The target was a polymer-forming cytoskeletal protein from an Acidobacteriota bacterium.

Target sequence: METTAAIGPSILIKGTLIANEPLTIAGRVDGTVEIKGHALTLAAGGRLTARVTAETIIIDGQVNGSLTADVRIVVRATATIEGDLLAPAISVAEGATLNGKIETMAERASLFPVAVFDAASSAA

Starting minibinder sequence: SNPSLSLKLPLDLDVLKKALMAGNIFGEEGYKIEVDVDDGTVEFSNIKSEEEAERVREKFEEIMKEGEEIKSDEEMMALIKKVMSQ

All structures and binding effects described here came from computation rather than measurement.

## Mutant 1

Per the model, E29->K/A53->K/E58->K probably enhanced recognition of the target relative to the starting design. These binder positions, in helices 1 and 2, made no persistent target contact before or after, although binder loop residue V37 gained packing against target I13, G15 and T16. The added positive charge may have acted indirectly, but no single mutation could be credited. This mutant became the baseline, the best design so far, on which subsequent mutants were built.

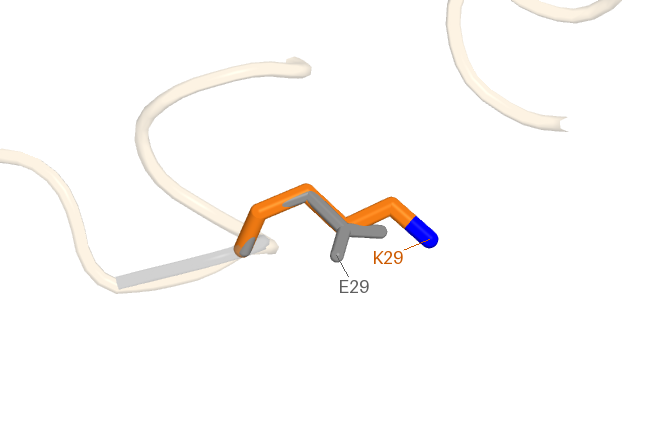
E29->K, with no target residue near enough to draw; close-ups show old side chains in gray, new ones in orange and target residues in blue. The close-ups each come from a single predicted structure, whose polar contacts are dashed; the discussion ignores those that don't recur across predictions.

## Mutant 2

L13->I/I33->R/E34->V was predicted to give a far worse binder and was discarded. In the baseline's strand 2, I33 formed backbone hydrogen bonds with target S10 and L12, while E34 lay against target L12 and made a salt bridge with target K14. Binder L13, in helix 1, only grazed the target. The mutant could not be placed reliably, perhaps because valine removed the salt bridge and arginine brought charge near nonpolar target residues.

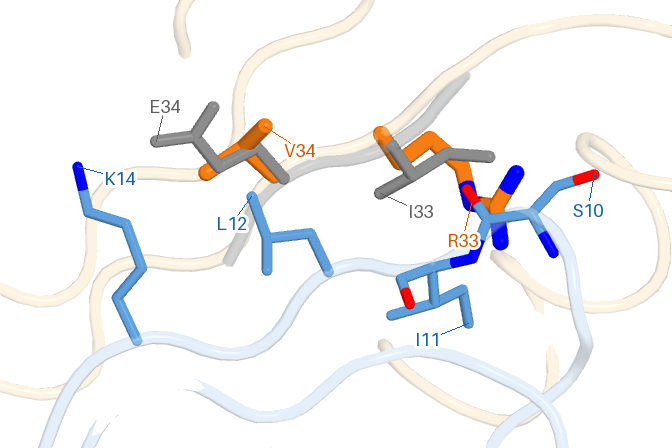
I33->R/E34->V overlaid on the baseline pose, with target S10, I11, L12 and K14.

## Mutant 3

L20->F/G23->Y lowered predicted affinity and was not kept. In binder helix 1, F20 retained leucine's contacts with target I11 and I13 and added target I7, while Y23 rested against target I11, which glycine had only brushed. However, binder V35 lost its packing with target I13. The aromatic rings suited the patch's nonpolar character, but their bulk may have held the neighboring strand away.

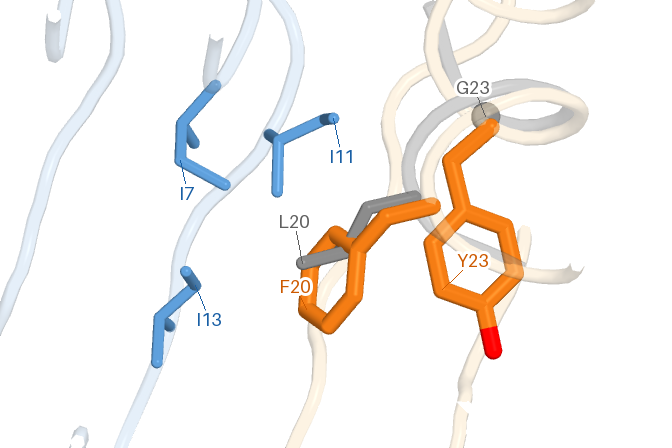
L20->F/G23->Y beside target I7, I11 and I13.

## Mutant 4

According to the model, K17->N/N24->Y/I33->L probably impaired recognition severely, and the baseline stood. Binder K17 had formed a salt bridge with target E21, N24 had hydrogen-bonded to the backbone of target A6 and G8, and I33 had paired with the target strand. The mutant adopted a different pose: N17 bonded to the backbone of target V92, L33 paired with target T104, and Y24 lay among target P88, A89, R108, F112 and F117. Losing the polar anchors of helix 1 may have disfavored the original site.

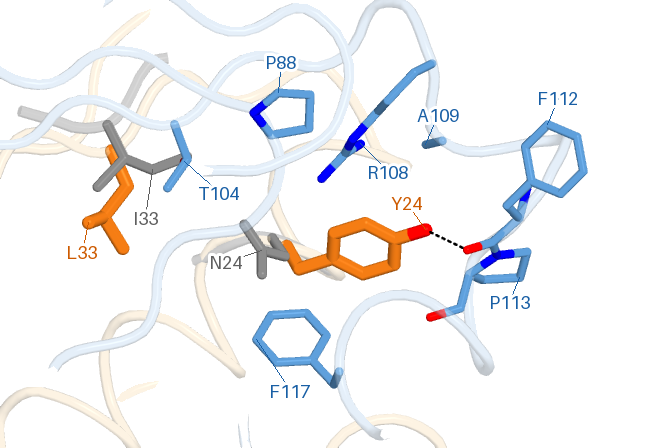
N24->Y/I33->L with the old binder overlaid on the new pose, near target P88, T104, R108, F112 and F117.

## Mutant 5

L20->N/G23->A/D73->E yielded what was probably a much poorer binder and was set aside. Binder position 20 exchanged packing against target I11 and I13 for a hydrogen bond to the backbone of target A6, while A23 contacted target I11. In binder helix 3, where D73 had made no lasting contact, E73 approached the like-charged target E21. A polar amide on a hydrophobic patch and charge repulsion were both plausible costs.

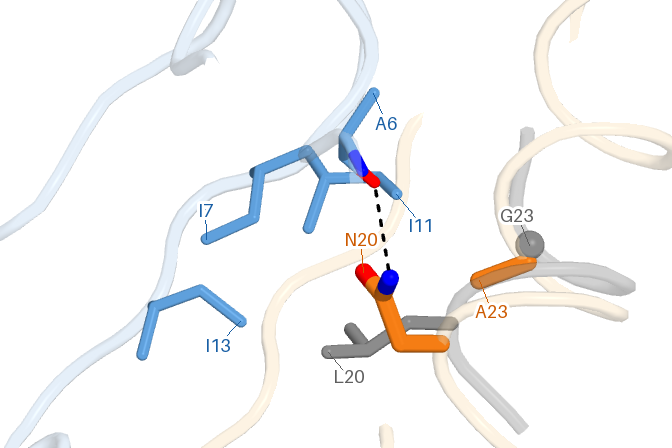
L20->N/G23->A beside target A6, I7, I11 and I13.

## Mutant 6

The computed effect of I33->V/E74->D was a large drop in affinity, so neither mutation was retained. Binder V33 preserved the backbone hydrogen bonds with target S10 and L12 and added packing against target I11. Binder position 74, in helix 3, stayed clear of the target. The contacts did not explain the loss, and these conservative changes may instead have disturbed the binder's own fold.

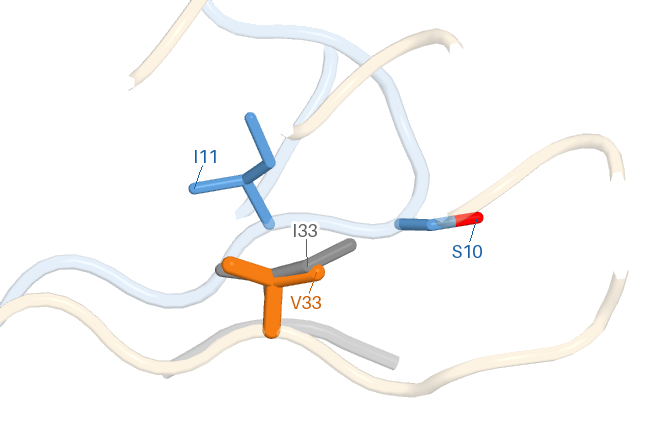
I33->V beside target S10 and I11.

## Mutant 7

In the model, K17->R/N24->D/G27->Q probably weakened recognition greatly, and it was rejected. No dependable placement emerged for these helix 1 mutations. Arginine could in principle have kept the salt bridge to target E21, but aspartate lacks the amide hydrogens that N24 could donate to the backbone of target A6 and G8. Glutamine also added bulk where binder G27 had skimmed target S10. Either of the latter changes could have contributed.

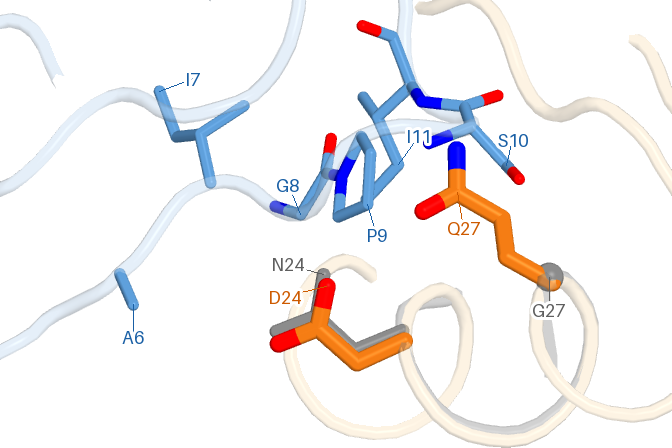
N24->D/G27->Q overlaid on the baseline pose, with target residues A6 through I11.

## Mutant 8

G23->L/K53->A/M76->F was predicted to be roughly neutral and was not adopted. Binder L23 settled against target I11, and D73 gained packing and a hydrogen bond with target T3, but binder L20 lost contact with target I11 and I13. Binder positions 53 and 76 remained outside the interface. The gains and losses may have offset each other, as though the helix 1 leucines competed for space.

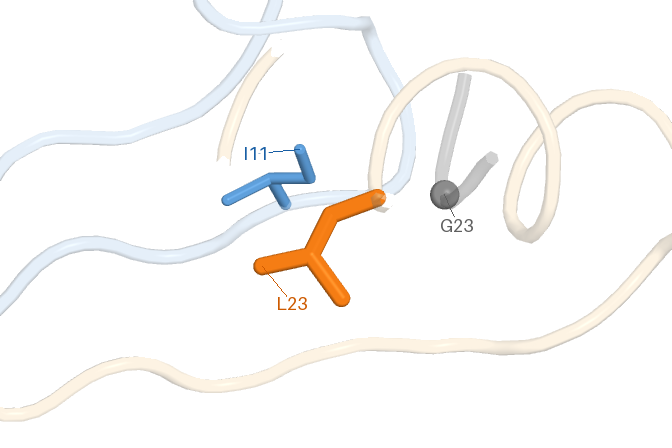
G23->L beside target I11.

## Mutant 9

L20->Q/I33->P/V37->A sharply reduced expected affinity and was dropped, the binding mode being unresolved. Glutamine put a polar group where binder L20 had met target I11 and I13, and alanine shortened V37, which had covered target I13, G15 and T16. Proline lacks a backbone NH and so would be expected to disrupt the pairing of binder position 33 with target S10 and L12. These effects could not be separated.

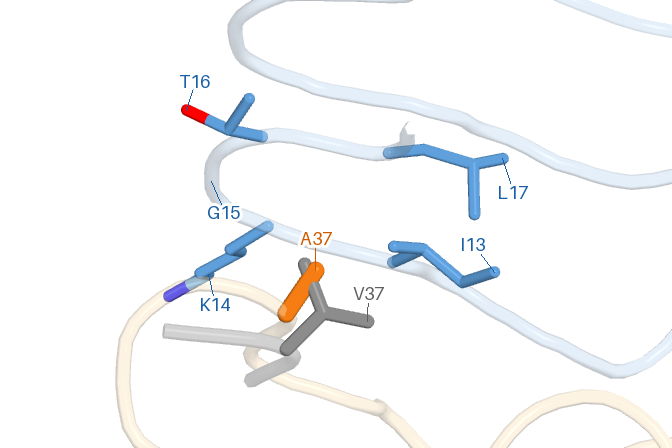
V37->A beside target residues I13 through L17.

## Mutant 10

Per the model, K32->G probably impaired recognition, so lysine was retained. This binder residue in strand 2 made only marginal contact with target S10 in either form, leaving no evident contact to account for the decline. Glycine is flexible and a poor strand former, and it may have loosened the segment that pairs with the target.

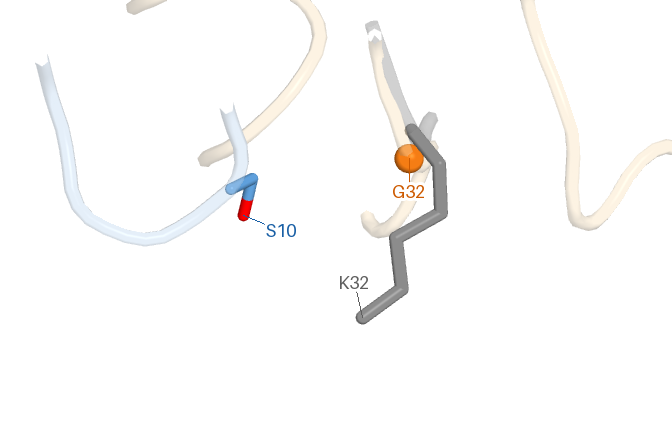
K32->G beside target S10.

## Mutant 11

L20->I gave what was probably a better binder and became the baseline. The binder's helix 1 side chain kept its contact with target I13 and exchanged target I11 for I7. Isoleucine matches leucine in size and hydrophobicity but branches closer to the backbone, a shape that apparently suited this patch. F20 had also reached target I7 in mutant 3, so that contact alone did not guarantee a predicted gain.

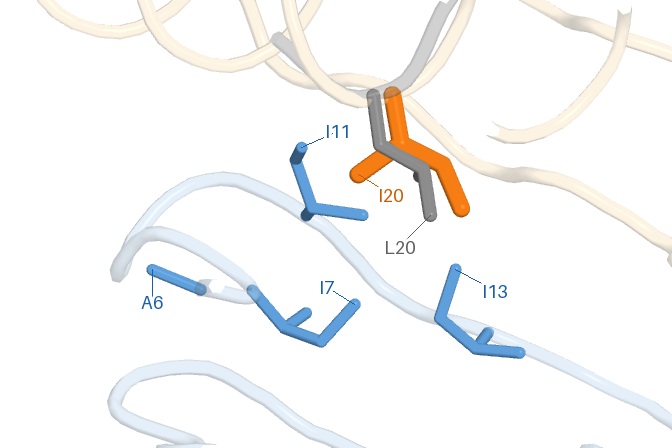
L20->I beside target A6, I7, I11 and I13.

## Mutant 12

Modelled affinity fell steeply with I20->V/G27->E/V35->W, and the mutations were not carried forward. The complex could not be modelled with certainty. Binder V35 had paired with the backbone of target L12 and K14 while resting against target I13, where tryptophan may have been too large. Valine at binder position 20 offered less reach toward target I7 and I13, and E27 added charge and bulk near target S10.

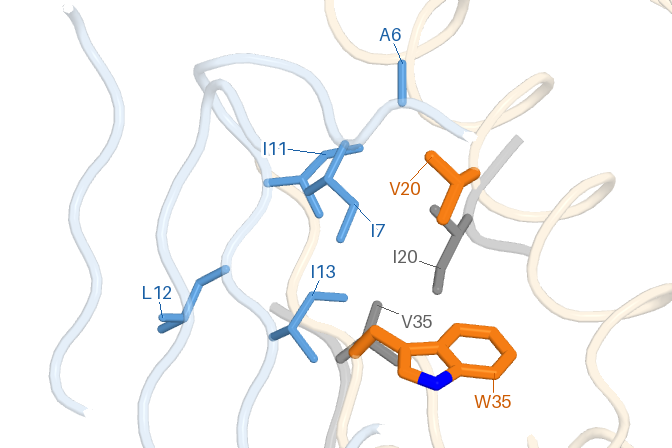
I20->V/V35->W beside target A6, I7, I11, L12 and I13.

## Mutant 13

By the model's estimate, D38->Y probably damaged recognition severely, and the baseline was unchanged. In the binder loop after strand 2, D38 had lain against target G15 and hydrogen-bonded to the backbone of target T16. This mutation alone left the binder without a reliable position on the target. A short carboxylate is well suited to accepting a backbone hydrogen bond at close range, which the bulky tyrosine presumably could not reproduce.

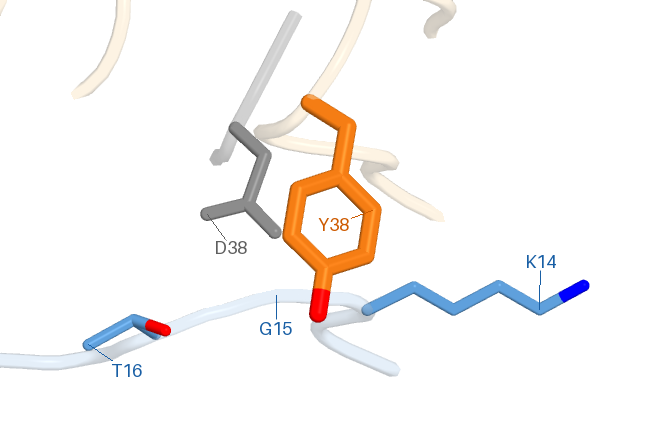
D38->Y beside target K14, G15 and T16.

## Mutant 14

E66->K was probably neutral for binding in the model and was not taken up. Neither side chain at this position in binder helix 2 engaged the target. Added positive charge was therefore not a general route to the predicted gain seen in mutant 1.

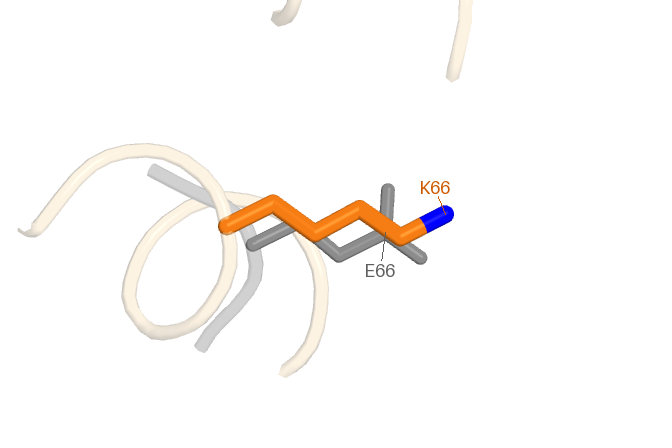
E66->K, with no target residue near enough to draw.

## Mutant 15

V35->E/V42->L markedly lowered predicted affinity and was discarded. No trustworthy arrangement of the complex was obtained. Glutamate replaced the binder valine that had packed against target I13, probably forcing a charge into a nonpolar environment within the strand pairing. Binder V42, in strand 3, had not contacted the target, although enlarging it might have strained the fold.

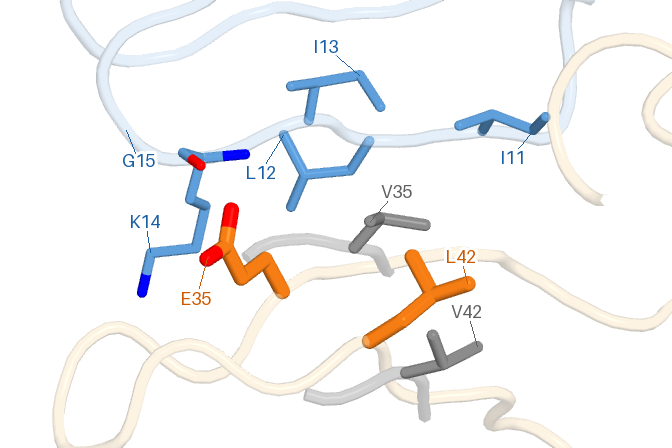
V35->E/V42->L overlaid on the baseline pose, with target residues I11 through G15.

## Mutant 16

The model indicated that L13->P/S85->A probably enhanced recognition, and this mutant became the baseline. Neither binder position, in helices 1 and 3 respectively, contacted the target persistently before or after, so the interface offered no explanation. Proline is often accommodated at the start of a helix and alanine favors helical structure, so either might have steadied the binder.

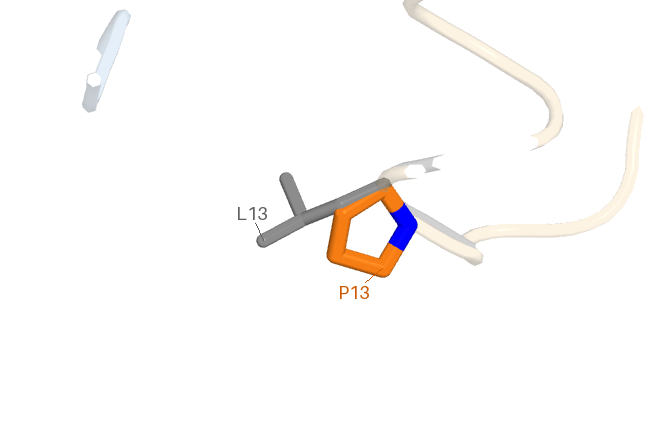
L13->P, with no target residue near enough to draw.

## Mutant 17

N24->T/D36->K/V37->S was expected to be a far weaker binder and was not retained. Its placement on the target was uncertain. Threonine may have been too short to reproduce the hydrogen bonds from binder N24 to target A6 and G8. Lysine put a like charge where binder D36 had lain against target K14, and serine removed much of the nonpolar surface that binder V37 had presented to target I13, G15 and T16.

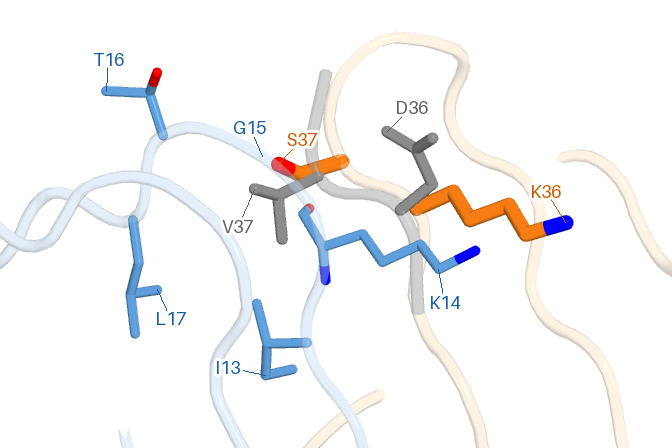
D36->K/V37->S overlaid on the baseline pose, with target residues I13 through L17.

## Mutant 18

E74->L left computed affinity essentially unchanged and was not incorporated. This position in binder helix 3 had no sustained target contact as either glutamate or leucine, so the added hydrophobic surface apparently found nothing on the target to engage.

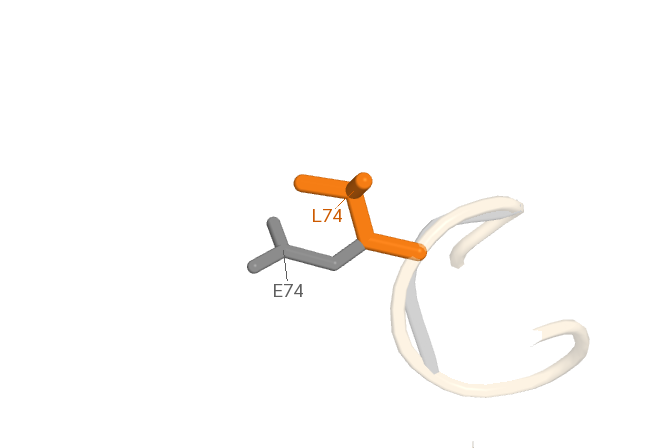
E74->L with the old binder overlaid on the new pose and no target residue near enough to draw.

## Resulting design and target preferences

The best design was mutant 16, which carried L13->P/L20->I/E29->K/A53->K/E58->K/S85->A. It was predicted to bind far better than the starting design, with a confidently modelled interface.

Final sequence: SNPSLSLKLPLDPDVLKKAIMAGNIFGEKGYKIEVDVDDGTVEFSNIKSEEEKERVRKKFEEIMKEGEEIKSDEEMMALIKKVMAQ

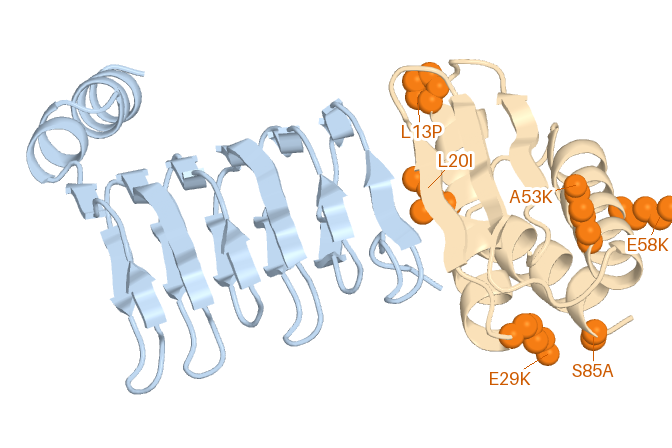
The final complex, with the target in pale blue, the binder in pale orange and side chains differing from the start as orange spheres.

The predictions favored a binder strand paired with target S10, L12 and K14 through the backbone of binder I33, V35 and V37. Compact hydrophobic side chains, V35 and V37, covered target I13, while acidic E34 and D36 flanked target K14, with E34 forming a salt bridge. Single mutations supported lysine over glycine at binder position 32, and aspartate over tyrosine at position 38, against the backbone of target T16.

In binder helix 1, the predictions favored isoleucine at position 20, against target I7 and I13. The retained polar anchors were N24, bonded to the backbone of target A6 and G8, and K17, paired with target E21. Binder D73 lay near target E21 in the final design, so that like-charge approach appeared tolerable.

The predictions argued against proline or glycine in the pairing strand, aromatic or polar residues at binder positions 20 and 35, smaller residues at 37, replacement of N24, and positive charge facing target K14. Apart from the glycine, these cautions came from combined mutations and remained inferences.